Mutating a minibinder against an archaeal GINS subunit domain-containing protein

The target, a GINS subunit domain-containing protein from Archaea: MTQEKDMTKVYEKLKKKHGLPDLNELDKEFNIGKLEETDLVLRFVVSKMSERLEQVSKILGDLIQPENNLSNMYEAEAFTDDEKKKIFELFKKLSYHHTQLVINDFEHSEDSAAELIKKTYKEWLEQKKEFLKILDKIKEAWKKETKSRLELGYFG

The starting 80-residue minibinder: SLLKRLPLAAIDLFRRVVEAAEDGNDDDDVIREFIKELLELMRALVEAAENFDSDDPEERRWFVKFWRALMKAVRALKRR

In silico complex, binder last:
């Protein structure tokens, strides 16, 4: 049986060449997981980053445009219009990063991928702070809903 | 406005990608043209982000709709 190629060593060469963040730090933020055995390691990293930013962008988008989803509508009601303006500004920043990662996934080059990984990671660390505050407010909204059900003596 | 048509263009791209796959008409040239259309729409999303007024709730909702429609097309093309 052939042994699995040590993709961590492959990443370390690319990290030295391009000045990339530590793989473990990227994994913490973007759930990189185990690197695939591929010639396009940075394309795989870009793909994982885009998946996480899509998830985050979806949560923010659901607060701005909940459609007819009752849970999204309930969560959106916890935010004032001024807060929704700020949520939208964050959404624009994250969807910009996401769009650039997707473009790179289709039109990949190692150099452009490396630059996107560095820039996106750096900016995400700041944008994450704002996102987590929004998540905290969503959690608070659901605590109030649970309390209201208990106070009404719901037995359903 | 022309900006309000962008989500419909993205939905139309998604539908055509799915239909081509179901009909077995998704050779390399067809997929390459779909990707070209997707990338043009994604660049339009970036331009819209620079110009959309966050004070207008309707524009915020339309931007989200455009992004959602693009993501459907992206996922459909990534299955290829």
């Amino acid at each position: 049986m052939t042994q699995e190629k040590d993709m961590t060593k492959v990443y370390e060469k690319l990290k030295k060449k391009h000045g990339l963040p530590d793989l473990n730090e990227l994994d913490k933020e973007f759930n990189i997981g185990k690197l695939e055995e591929t010639d396009l390691v940075l394309r795989f990293v870009v793909s994982k980053m885009s998946e996480r930013l899509e998830q985050v962008s979806k949560i923010l988008g659901d607060l701005i445009q909940p459609e007819n989803n009752l849970s999204n509508m309930y969560e959106a009601e916890a935010f004032t219009d001024d807060e929704k303006k700020k949520i939208f500004e964050l959404f624009k920043k994250l969807s910009y990063h996401h769009t650039q990662l997707v473009i790179n996934d289709f039109e990949h080059s190692e150099d452009s991928a490396a630059e996107l990984i560095k820039k996106t990671y750096k900016e995400w660390l700041e944008q994450k702070k704002e996102f987590l505050k929004i998540l905290d407010k969503i959690k608070e909204a659901w605590k109030k809903e649970t309390k209201s059900r208990l106070e009404l003596g719901y037995f359903g | 406005s022309l900006l309000k048509r962008l989500p419909l263009a993205a939905i139309d791209l998604f539908r055509r990608v799915v239909e081509a796959a179901e009909d077995g008409n998704d050779d390399d040239d067809v997929i390459r043209e779909f990707i070209k259309e997707l990338l043009e729409l994604m660049r339009a999303l970036v331009e819209a982000a620079e110009n959309f007024d966050s004070d207008d709730p309707e524009e915020r909702r339309w931007f989200v709709k455009f992004w959602r429609a693009l993501m459907k097309a992206v996922r459909a093309l990534k299955r290829r």

The site is mostly helical. Binder helix 2 runs along the target from Lys92 to Glu107, a binder loop sits by target Lys85, Phe88 and Glu89, and helix 3 reaches from target Phe106 across to the stretch between Glu54 and Glu67. No binding measurements lie behind this account, and every structure and effect is a prediction.

Each candidate is compared with the parent sequence, meaning the best design up to that point. Mutations are always in the binder.

1. Val74 to Ile, in helix 3, is predicted to be deleterious. Both side chains rest against target Val102, so the extra carbon finds no new partner. The spot may suit a smaller residue, although the contacts show no clear cause.

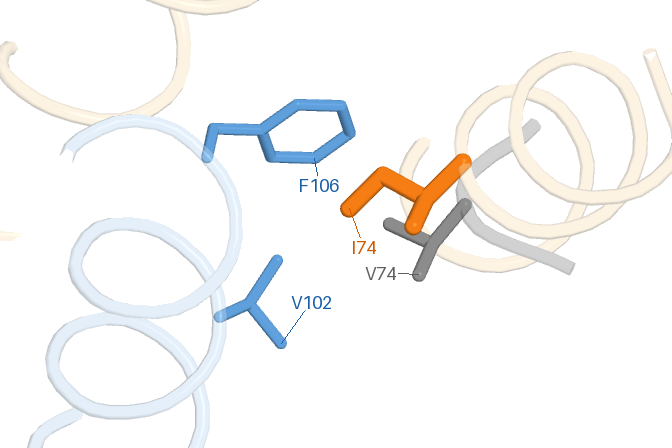
Val74 to Ile beside Val102 and Phe106, with the old side chain gray, the new one orange and target residues blue. Dashes in these pictures mark polar contacts in a single prediction; only those that persist from model to model count as bonds in the text.

2. With Met71 to Glu, in helix 3, predicted affinity is lower. Met lies against target Glu54 and His98. Glu gains a hydrogen bond to His98 but puts a negative charge next to Glu54, and that repulsion probably outweighs the new bond.

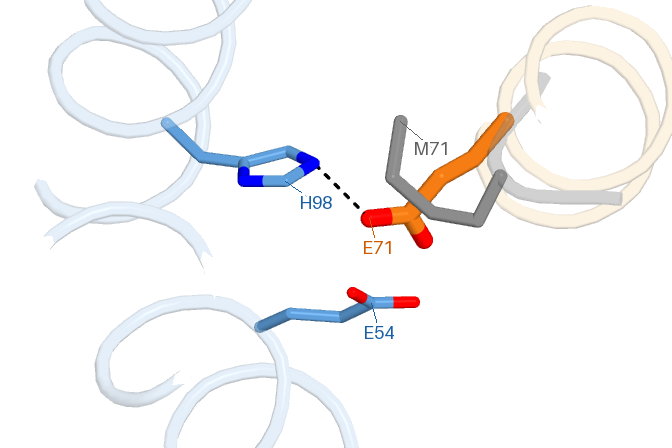
Met71 to Glu, with target Glu54 and His98.

3. Ile35 to Asn, in helix 2, also lowers predicted affinity. Asn still touches target Phe106, but a polar amide is likely a poorer cover for an aromatic ring than the hydrocarbon of Ile.

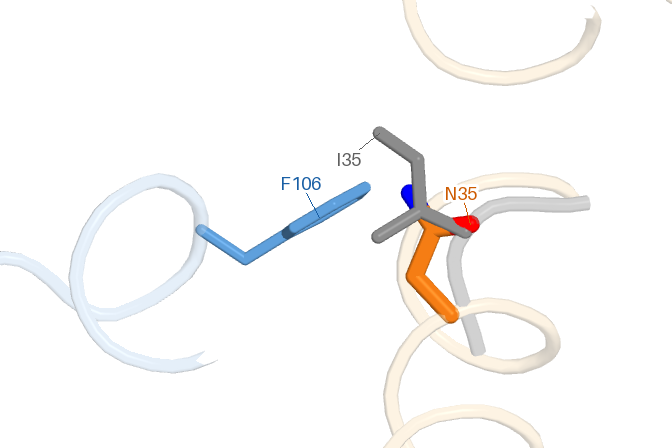
Ile35 to Asn, with target Phe106.

4. Ser54 to Asp, in the loop, is predicted to be neutral. Ser touches target Phe88 and hydrogen bonds to Glu89. Asp gives up both contacts for a salt bridge with target Lys92, while sitting near the like charge of Glu89. The gains and losses seem to cancel.

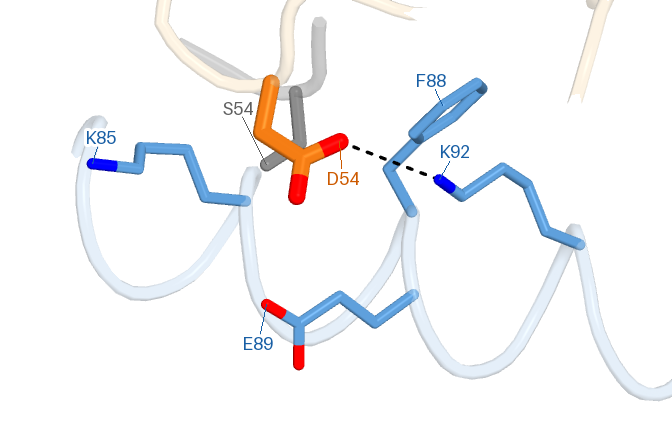
Ser54 to Asp among target Lys85, Phe88, Glu89 and Lys92.

5. Arg61 to Gln, in helix 3, is predicted to be beneficial. Gln meets the same target residues as Arg, Ile64 and Gln65, so the local contacts do not explain the gain. Arg has no salt bridge here to lose, and helix 2 may settle more closely: binder Leu45, Val46 and Ala49 pick up target Thr99, Gln100 and Tyr96, respectively. Gln61 joins the parent sequence.

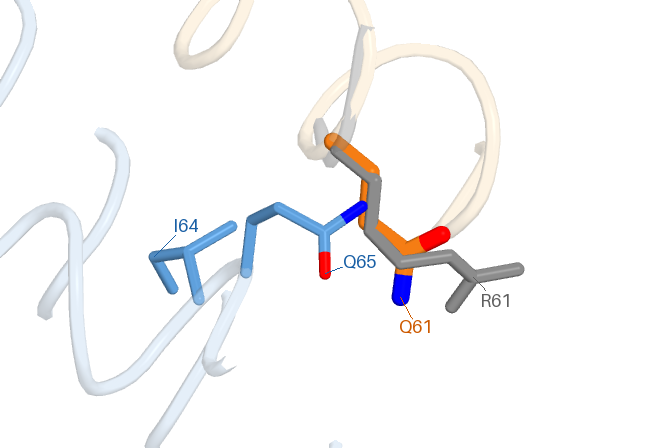
Arg61 to Gln, with target Ile64 and Gln65.

6. For Ser54 to Met, predicted affinity is much lower. In this parent sequence the loop Ser has no stable partner, whereas Met lies against target Phe88, Glu89 and Lys92. Meanwhile binder Val46 loses target Thr99 and Gln100, and Ala49 loses Tyr96. One reading is that Met, placed this way, pushes helix 2 out of position.

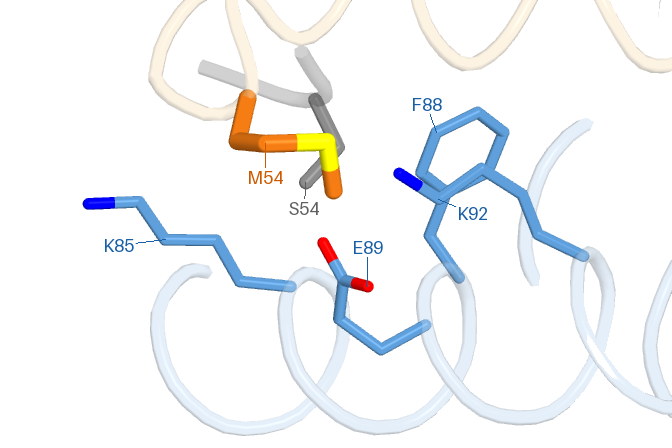
Ser54 to Met among target Lys85, Phe88, Glu89 and Lys92.

7. Lys78 to Phe, in helix 3, is predicted to be strongly deleterious. Lys forms a salt bridge with target Asp105 while leaning on Phe106. Phe touches both but cannot pair with the acid. The cost probably comes from replacing a complementary charge with a bulky ring, and several helix 2 contacts rearrange as well.

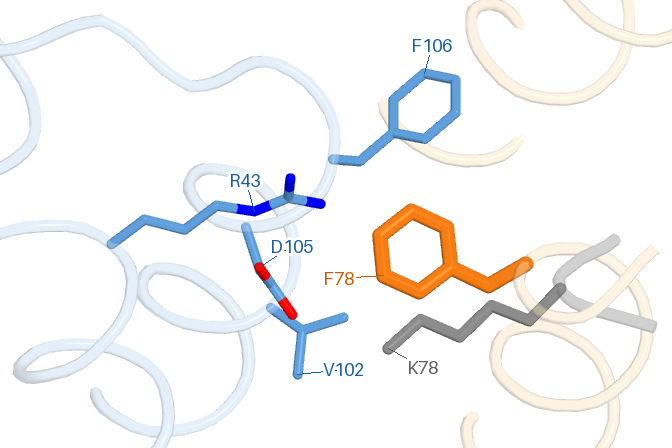
Lys78 to Phe near target Val102, Asp105 and Phe106, with the old binder laid onto the new pose.

8. Leu39 to Met, in helix 2, gives lower predicted affinity. Met keeps the same target neighbors, Ile103, Phe106 and Glu107, but contacts with Tyr96, Thr99 and Gln100 are lost farther along the helix. A flexible, unbranched chain may seat this helix less firmly.

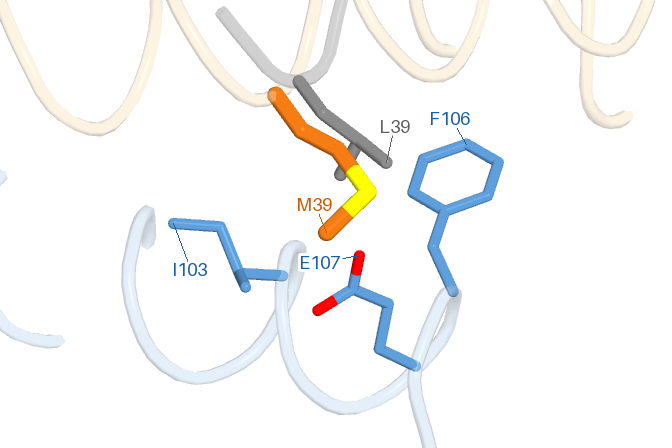
Leu39 to Met, with target Ile103, Phe106 and Glu107.

9. Arg60 to Lys, in helix 3, leaves predicted affinity about the same. Lys keeps the contact with target Phe88 and drops the salt bridge with Asp81, which suggests that this charge pair contributes little.

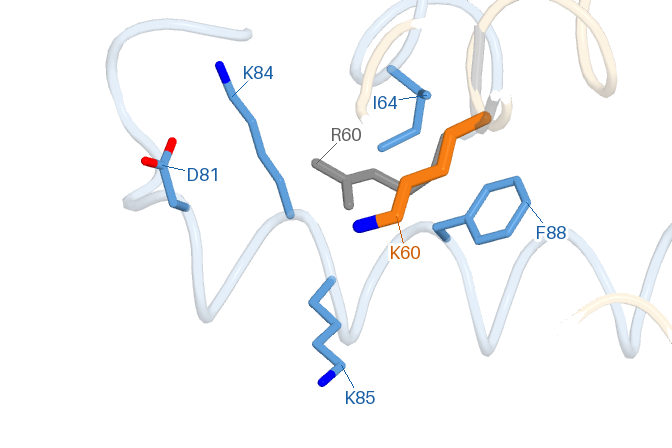
Arg60 to Lys near target Asp81, Lys85 and Phe88.

10. With Leu45 to Tyr, in helix 2, predicted affinity is higher. Leu reaches only target Thr99. Tyr keeps that contact, extends onto Ser95 and hydrogen bonds to it, so the larger side chain appears to fill available space against the target helix. The parent sequence now carries Tyr45 and Gln61.

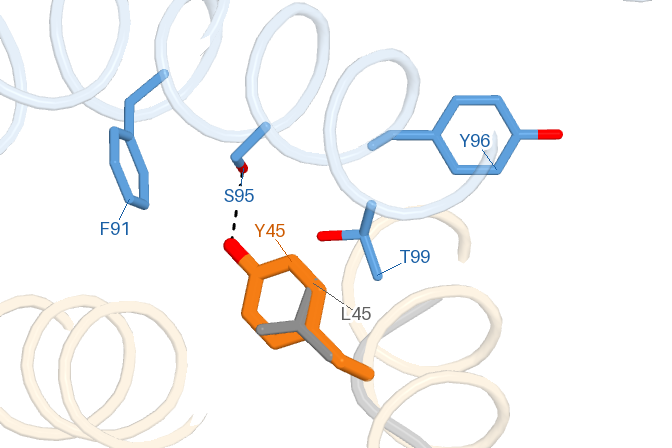
Leu45 to Tyr among target Phe91, Ser95, Tyr96 and Thr99.

11. Leu39 to Ile is predicted to be neutral. Ile lets go of target Ile103 but stays on Phe106 and Glu107. Taken with the Met result, this hints that a compact, branched side chain matters more here than keeping every neighbor.

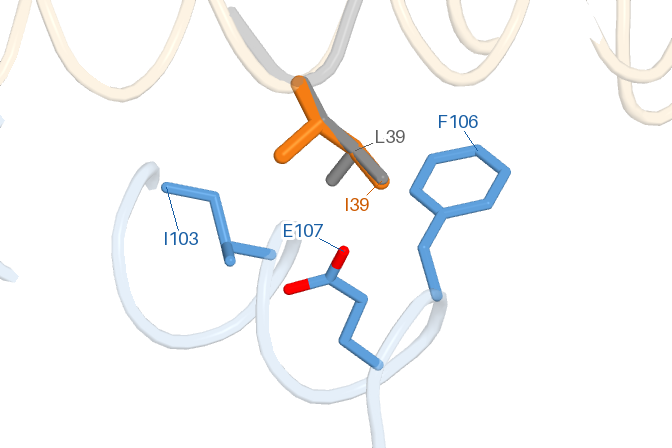
Leu39 to Ile, with target Ile103, Phe106 and Glu107.

12. Val46 to Leu, in helix 2, makes little difference to predicted affinity. Leu retains target Tyr96, Thr99 and Gln100 and adds Ile103. There seems to be room for it, but the extra contact brings no evident reward.

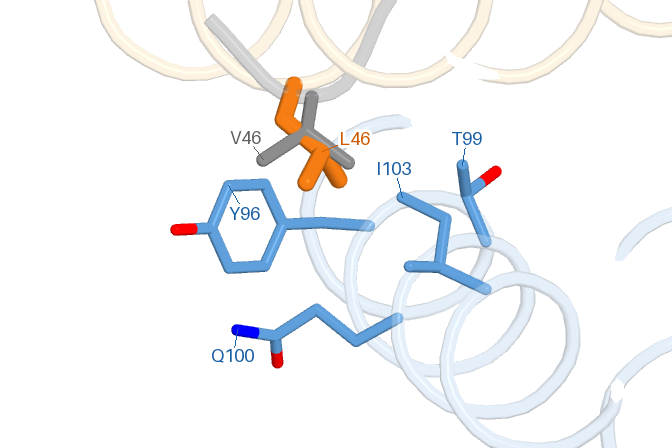
Val46 to Leu among target Tyr96, Thr99, Gln100 and Ile103.

13. Tyr45 to Phe is predicted to be neutral. Removing the hydroxyl removes the hydrogen bond to target Ser95, while the ring still covers Ser95 and Thr99. Binder Phe63 also regains a contact with target Phe91. The advantage of Tyr over Leu therefore probably comes mainly from the ring.

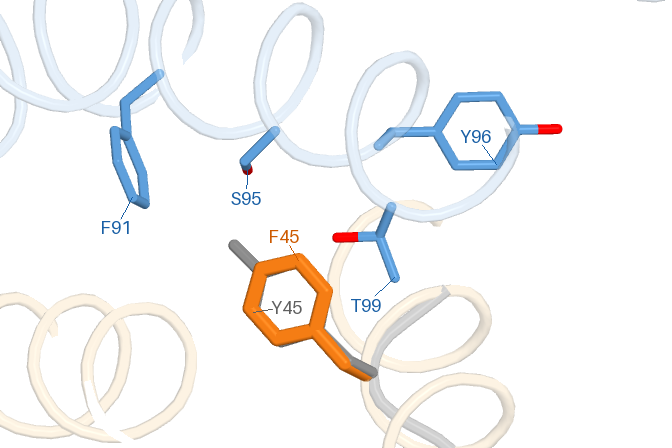
Tyr45 to Phe among target Phe91, Ser95, Tyr96 and Thr99.

14. For Arg60 to Gln, predicted affinity is essentially unchanged. Gln loses the salt bridge to target Asp81 and the contact with Lys85, keeping only Phe88. As with Lys, the bridge looks dispensable, and here even the positive charge goes without apparent cost.

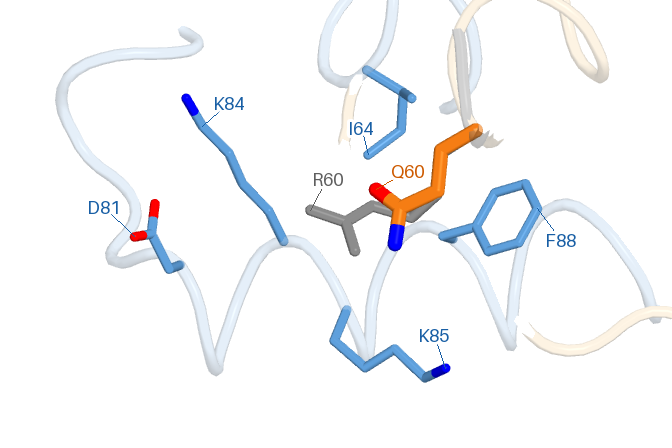
Arg60 to Gln near target Asp81, Lys85 and Phe88.

15. Ser54 to Met, now in the parent sequence containing Tyr45, is predicted to be neutral. Ser only grazes target Lys85, and Met touches just Phe88. Binder Val46 and Ala49 keep their partners this time, although Glu50 loses its hydrogen bond to target Tyr96. Tyr45 may steady helix 2, or the loop may simply be modelled differently. Either way, the large penalty in candidate 6 is not a fixed property of Met here.

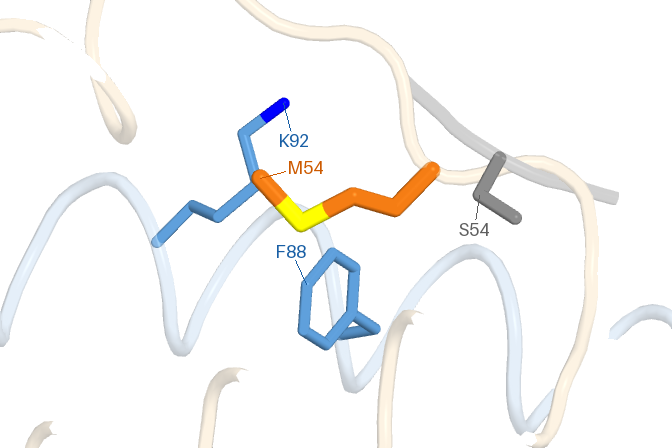
Ser54 to Met, with target Phe88 and Lys92.

16. Asp55 to Thr, in the loop, has no clear effect on predicted affinity. The salt bridge with target Lys85 shrinks to a glancing contact. Charge pairs at the rim of an interface often compete with water, which may be why this one is expendable.

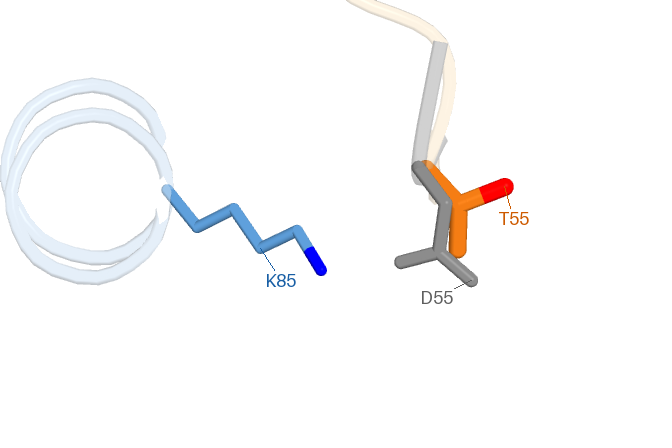
Asp55 to Thr, with target Lys85.

The best design overall is candidate 10, which combines Arg61 to Gln with Leu45 to Tyr. Its predicted affinity is much higher than that of the starting design, and its interface is modelled with confidence.

Final sequence: SLLKRLPLAAIDLFRRVVEAAEDGNDDDDVIREFIKELLELMRAYVEAAENFDSDDPEERQWFVKFWRALMKAVRALKRR

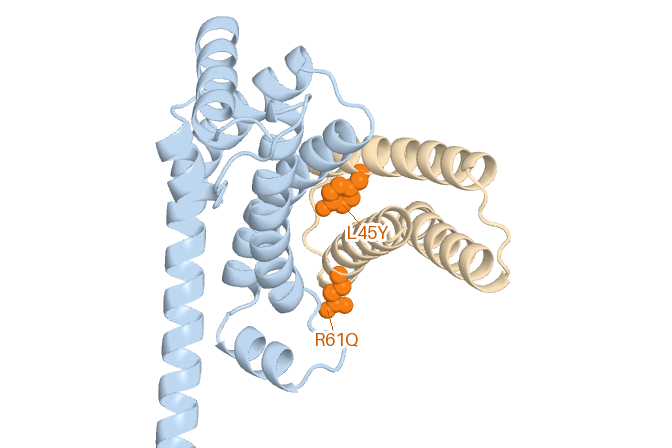
The final complex, with the target pale blue, the binder pale orange and the side chains that differ from the start as orange spheres.

For this target, the predictions favor nonpolar cover along the helix running from Ser95 to Phe106. On the binder, that means a hydrophobe such as Ile at 35, branched Leu or Ile at 39, Val or Leu at 46, and an aromatic ring at 45 over target Ser95 and Thr99. In helix 3 they favor Gln over Arg at 61, Met over Glu at 71, Val over Ile at 74, and Lys at 78 to pair with target Asp105.

Binder Met42, Phe63, Val64 and Trp67 also pack broadly in the model, and Arg43, Arg68 and Arg75 pair with target acids, but none of these is tested by mutation. The salt bridges from binder positions 55 and 60 each appear optional, and neither Asp nor Met improves on Ser54.

The predictions argue against an acid facing target Glu54, a polar residue at 35 on target Phe106, Met at 39, and a ring in place of Lys78. Bulk at binder position 54 calls for caution, since its predicted effect ranges from neutral to strongly deleterious between parent sequences.